The target is a DinB family protein from Bacteroidota.

Target sequence: MEIREACYNILDQVGAVIEQISDEEFVRPVQSFNGATIGQHFRHSLEFFQCLVKGYPQGAVSYDKRQHDKNLESNKILALDVINTVKLFIEHCDVNKAINLYVSYDPQNDKEVVVSSNMAREITYNIEHIVHHMALVKIGIKEVCPSVELPAEFGIAVSTIKYHKISSEG

Starting binder sequence: DFEKKVEELENASEDEFAAYFVSLVLSAKSAAELKKAAKAFIKVKGSDGFDSQTDEFEKEAEKTEFSDFVYLRLTVVYAIIKKQ

Predicted structure:
């Protein structure tokens, strides 16, 4: 099963990097982020996963209505706990389960459009979303966390990694 | 102790069950412990009993400062039960 393994591997990379980041570095304003923090980028991505998990039993997800948890962006231990729990969920969920995605395209009102989706598609979206934030965090880590060791493929899409391997011929 | 909480859950009255289950699920530190919580649930309420408890589980989760984390773990248990 490739989507579960892909999700596991991405979350493992995020967890390993968070373990290396100090409490102070996790919440330090980053100049390249216009004052946002590494913790805020991880919180944002993790909240999308939490929102998906919360909606799974009912088959309904609205990322626009997710709650913001400031403890998650400022407490790396809670971030690590969420990562480990999401990994366990991905192991056991039905990836074929139908999901209705509720989306608002107008920031001035609460009207939502319903889009037919499924768990595999929503997991794929969450992988792409967190990889995007990993790429941004990589910039912030290089700016403010010189002792953190990043995997070479951190924040790089799987399709880009495969292209490089094919081109190198090995 | 997680195993002590399992025992307490299995002996809980109808009125105590949701509070004991939320406490058990929040205390789990591994995949194995969450699987044990799912087994204990099935033993007491049956594999089809989870949906009838969701309102009580939500009520108990909101009493904690970790309600988002409790919901996450309750959903993991739900997924385990349905996979059985």

All structures and changes in binding described here were computed, not measured.

## Design 1: F69L

It would seem from the prediction that F69L left affinity for the target about where it was. Phe69, in the binder's fifth helix, had rested against target Leu78 and Val82. The smaller leucine kept Leu78 and met Asp81 in place of Val82, suggesting that this hydrophobic patch did not require an aromatic ring. The starting binder remained the parent sequence.

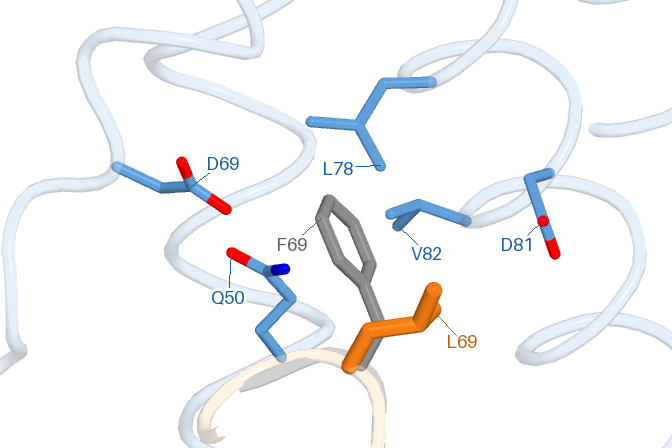
F69L near target Leu78, Asp81 and Val82, with the old side chain in gray, the new one in orange and target residues in blue. In every panel, a dashed line is a polar contact in that particular model; a bond that most other predictions lack is treated as absent in the text.

## Design 2: K35E

The modelled interaction between the target and the K35E variant was essentially unaffected. Lys35, in the binder's third helix, had only grazed target Glu91 and His92. Glutamate formed a hydrogen bond to His92 but brought its negative charge close to Glu91. The two effects may have cancelled, and the substitution was not kept.

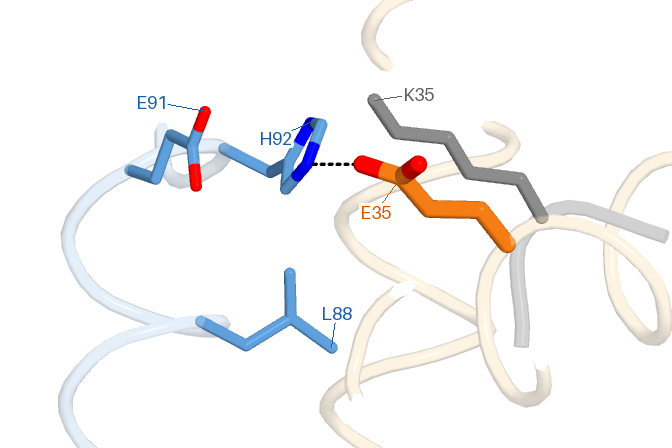
K35E with target Leu88, Glu91 and His92.

## Design 3: R73K

R73K was likely a wash for predicted binding. Arg73, in the fifth helix, had formed a salt bridge with target Asp81, and lysine did the same. Either positive side chain apparently served in this setting, and the parent sequence stood.

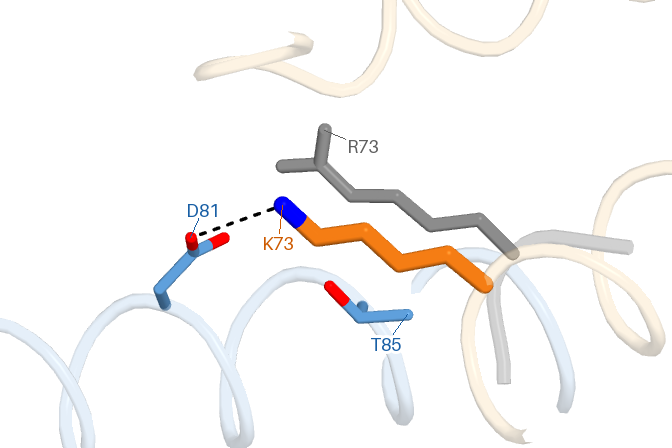
R73K with target Asp81 and Thr85.

## Design 4: F69L and L72T

Computed affinity following F69L and L72T turned out about unchanged. Binder Leu72 had nestled among target Gln50, Val53, Val82 and Thr85. The shorter, polar threonine held on to Val53 and hydrogen-bonded to Gln50, while binder Leu69 only brushed target Leu78, Asp81 and Val82. The new bond perhaps offset the thinner packing. Neither substitution was retained.

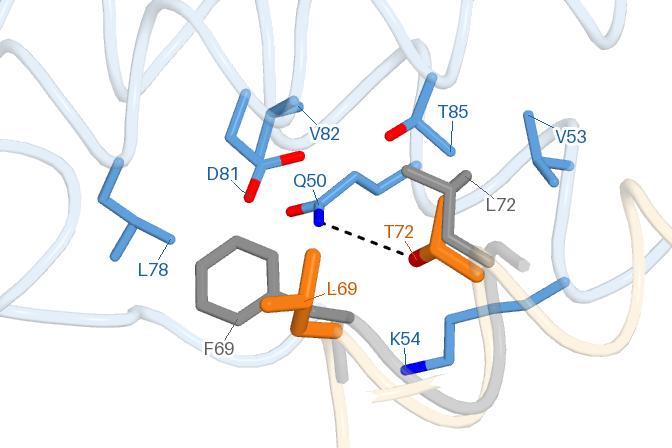
F69L and L72T with target Gln50, Val53, Leu78, Val82 and Thr85.

## Design 5: L34G and Y78I

L34G with Y78I likely disfavored complex formation, and the variant could not be placed on the target with confidence. In the parent sequence, Leu34 of the third helix had touched target Leu88, and Tyr78 of the fifth had lain against target Tyr56 and Pro57. Glycine removes a side chain and tends to destabilize helices, while isoleucine lacks tyrosine's broad ring. Either could have been responsible, and both were dropped.

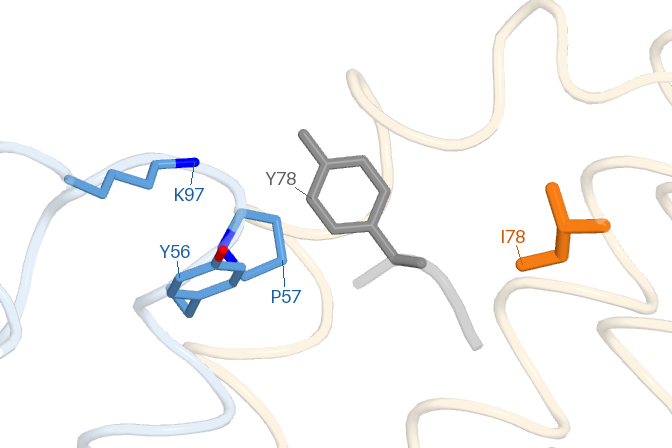
Y78I, laid onto the earlier design's pose, with target Tyr56, Pro57 and Lys97.

## Design 6: D68E and K82E

With D68E and K82E, both in the fifth helix, the binder was predicted to bind more strongly than the parent sequence. Binder Asp68 had sat near the like-charged target Asp69, whereas the longer glutamate reached target Lys54 to form a salt bridge. Binder Lys82 had lacked a steady partner, but Glu82 hydrogen-bonded to target Tyr56 and paired with target Lys97. Binder Lys35 also gained a salt bridge to target Glu91.

Better charge matching plausibly explained the gain, though the two substitutions could not be credited separately. This design became the parent sequence.

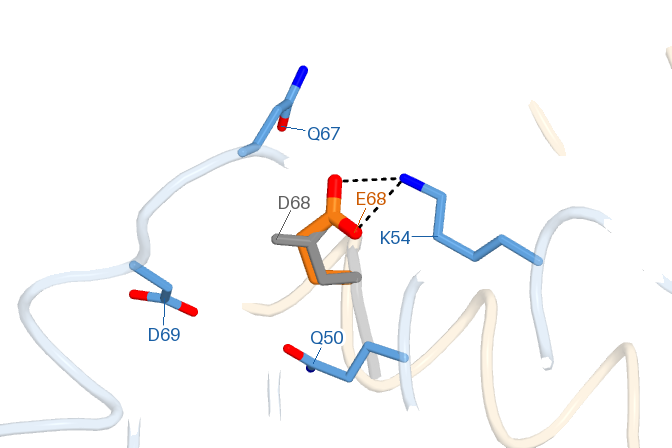
D68E with target Lys54, Gln67 and Asp69.

## Design 7: R73H and K83R

It would seem that R73H with K83R left predicted affinity lower. Histidine, shorter and mostly uncharged, traded binder Arg73's salt bridge with target Asp81 for a hydrogen bond and a contact with Thr85. Binder Lys83 had bonded to the backbone of target Glu91 and leaned on His92. Arginine bonded to the His92 backbone instead and came close to the positive target Arg4.

The bridge from binder Lys35 to target Glu91 also disappeared. Poorer electrostatics at either position may have contributed, and the pair was discarded.

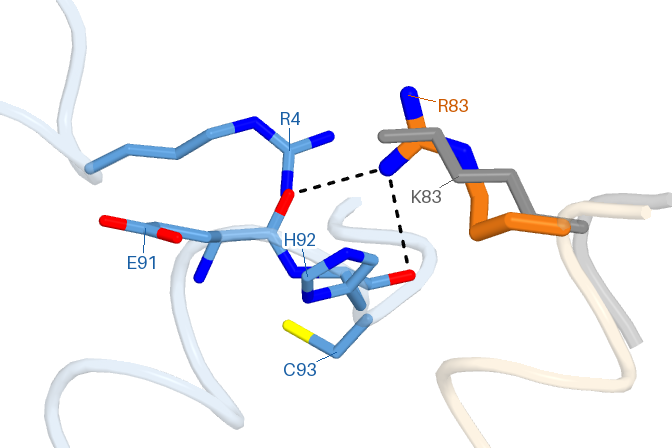
K83R with target Arg4, Glu91 and His92.

## Design 8: L34M

The predicted interaction between the target and the L34M variant benefited greatly. Yet methionine only skimmed target Leu88, against which binder Leu34 had packed, so the local contact did not explain the result.

Elsewhere, binder Glu65, in a loop, gained a backbone hydrogen bond to target Asn71, binder Phe69 reached target Asp81, and binder Tyr71 met target Lys54. Binder Ala31 left target Leu88, and the salt bridges of binder Lys35 and Arg73 were lost. The flexible methionine may have let the binder settle differently. L34M joined D68E and K82E in the parent sequence.

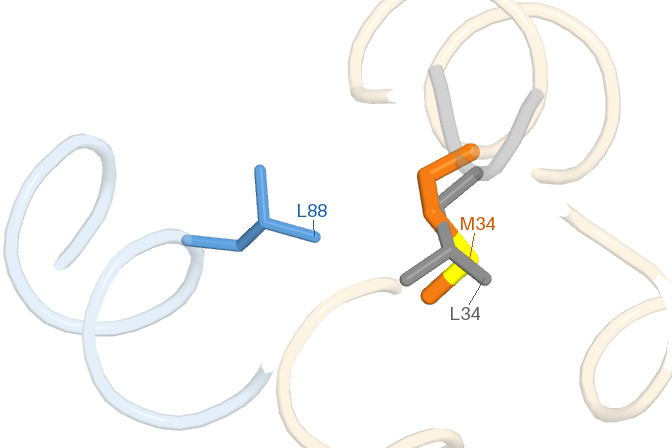
L34M with target Leu88.

## Design 9: M34L and K83S

M34L with K83S was likely a major setback for predicted binding. Leucine restored the packing against target Leu88, while the new contacts of binder Glu65 and Tyr71 vanished. Ser83 lost lysine's hydrogen bond to the target Glu91 backbone and scarcely reached His92. Undoing L34M might alone have accounted for the drop, so the serine's cost remained unclear. Neither substitution was kept.

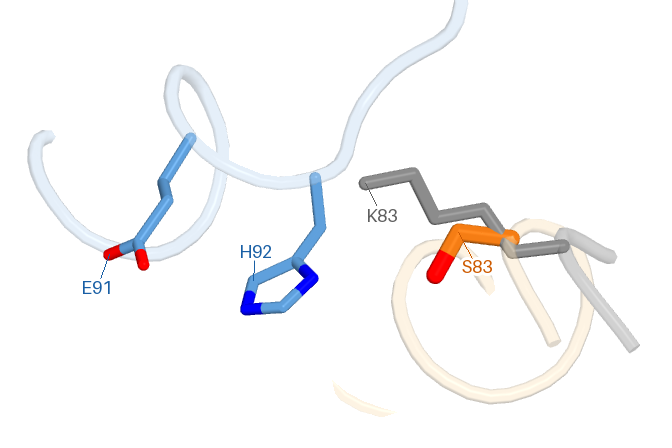
K83S with target Glu91 and His92.

## Design 10: E68K

Modelled affinity following E68K turned out far lower. Binder Glu68 had paired with target Lys54 and lain along Gln67 and Asp69, whereas lysine made only a hydrogen bond to the Gln67 backbone. Binder Glu65 and Tyr71 lost their contacts too, although binder Lys35 regained its bridge to target Glu91. This single substitution suggested that a negative charge able to reach Lys54 mattered, and Glu68 stayed.

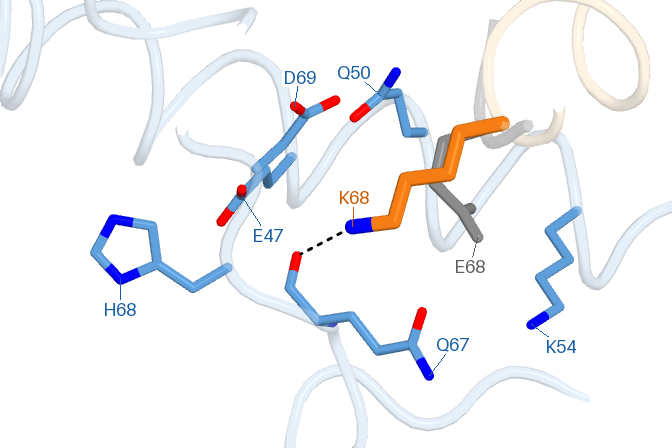
E68K with target Lys54, Gln67 and Asp69.

## Design 11: L72F

L72F likely disfavored complex formation strongly in the model. Phenylalanine touched the same target residues as leucine: Gln50, Val53, Val82, Thr85 and Val86. However, binder Glu65 lost target Asn71, Glu68 lost target Gln67, and Tyr71 lost target Lys54, while the third helix gained contact with target Leu88. The bulkier ring may have pried that end of the fifth helix away. Leu72 was retained.

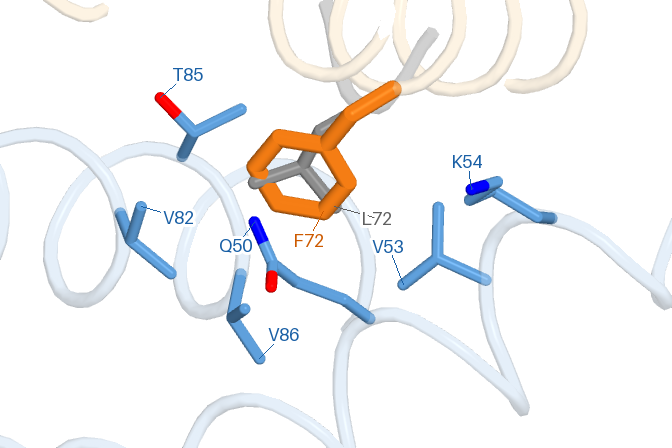
L72F with target Gln50, Val53, Val82, Thr85 and Val86.

## Design 12: R73K and V76A

Carrying R73K and V76A, the binder was predicted to bind far more weakly than the parent sequence, and it adopted a different pose. Binder Arg73 had hydrogen-bonded to target Thr85, and binder Val76 had fitted against target Leu88 and Phe89. Neither replacement made a lasting contact. Lost hydrophobic bulk at position 76 was a plausible cause, but R73K had been neutral only in the starting binder and could not be excused. Both were dropped.

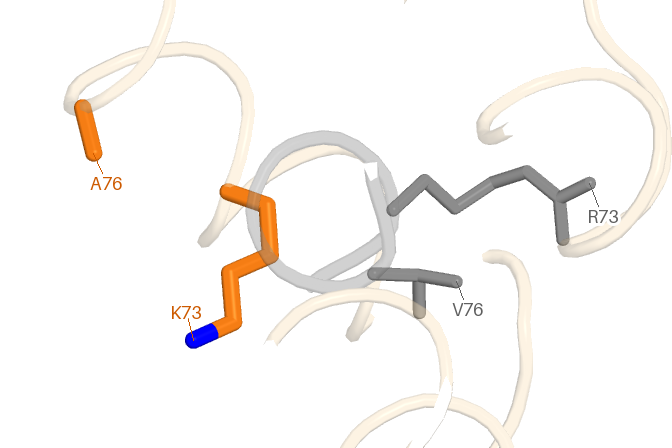
R73K and V76A, with the old binder laid onto the new pose and no target residue near enough to draw.

## Design 13: F69L and L72T

It would seem that F69L with L72T, now in the newer parent sequence, left computed affinity about where it was. Leu69 preserved phenylalanine's contacts with target Leu78, Asp81 and Val82. Thr72 gave up much of leucine's packing but touched target Thr85 and hydrogen-bonded to Gln50. Binder Arg73 exchanged its hydrogen bond to target Thr85 for the salt bridge to Asp81. The pair was not adopted.

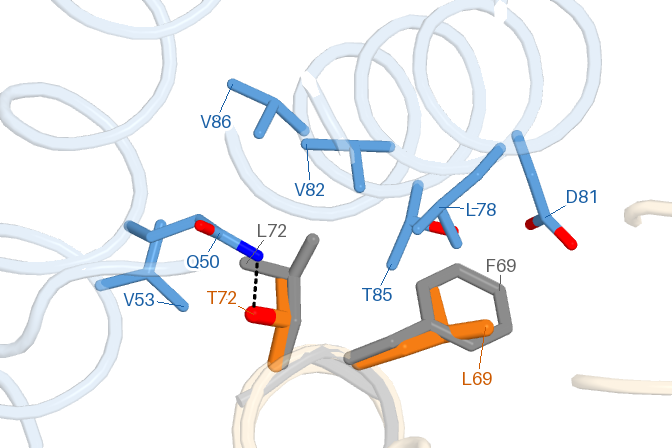
F69L and L72T with target Gln50, Leu78, Asp81, Val82 and Thr85.

## Design 14: L72T

The modelled interaction between the target and the L72T variant suffered. Threonine again bonded to target Gln50 and touched Val53 and Thr85, but lost Val82 and Val86. Binder Glu65 also lost its hydrogen bond to target Asn71, which had survived in design 13. Leu69 therefore seemed to compensate for Thr72, perhaps by letting the helix sit closer. The parent sequence stood.

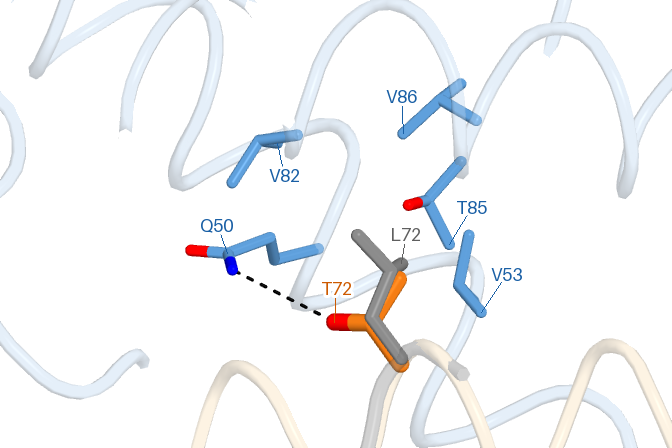
L72T with target Gln50, Val53, Val82, Thr85 and Val86.

## Design 15: R73K and I80V

R73K with I80V was likely a large setback for predicted binding. Lys73 paired with target Asp81 in place of arginine's hydrogen bond to Thr85. Val80, also in the fifth helix, kept isoleucine's contact with target His92 and added Leu88. Binder Lys29 gained a salt bridge to target Asp81, but binder Glu65 and Tyr71 lost their contacts, and Leu72 slipped from target Val86. The new contacts apparently did not repay these losses, and neither substitution could be singled out. Both were discarded.

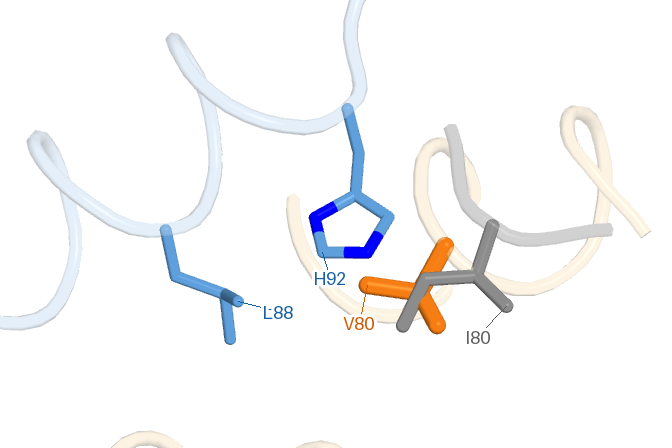
I80V with target Leu88 and His92.

## What the predictions favor

The best binder was design 8, carrying L34M, D68E and K82E, with a confidently modelled interface and far better predicted binding than the start.

Final binder sequence: DFEKKVEELENASEDEFAAYFVSLVLSAKSAAEMKKAAKAFIKVKGSDGFDSQTDEFEKEAEKTEFSEFVYLRLTVVYAIIEKQ

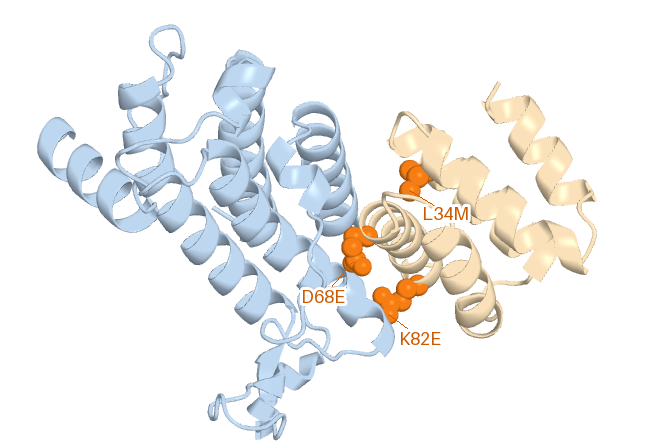
The final complex, with the target in pale blue, the binder in pale orange and side chains differing from the start as orange spheres.

The predictions favored a hydrophobic face on the binder's fifth helix. Phenylalanine or leucine served at position 69, and leucine suited position 72, beside target Val53, Val82 and Val86. Binder Thr75, Val76, Tyr78, Ala79 and Ile80 covered the surface formed by target Tyr56, Pro57, Leu88, Phe89 and His92, though none was tested alone.

Around this face, the favored binder had glutamates at 68 and 82, facing target Lys54 and Lys97, with Arg73 bonded to target Thr85 and Lys83 to the target Glu91 backbone. Methionine was preferred over leucine at binder position 34, apparently for an indirect effect.

The predictions argued against lysine at binder position 68, phenylalanine at 72, and threonine at 72 unless Leu69 accompanied it. Shrinking binder residues 76, 78, 80 or 83 fared poorly, but only in combination with other substitutions. Extra contact with target Leu88 was a poor trade whenever the binder lost its hold on target Asn71 and its Tyr71 contact with target Lys54.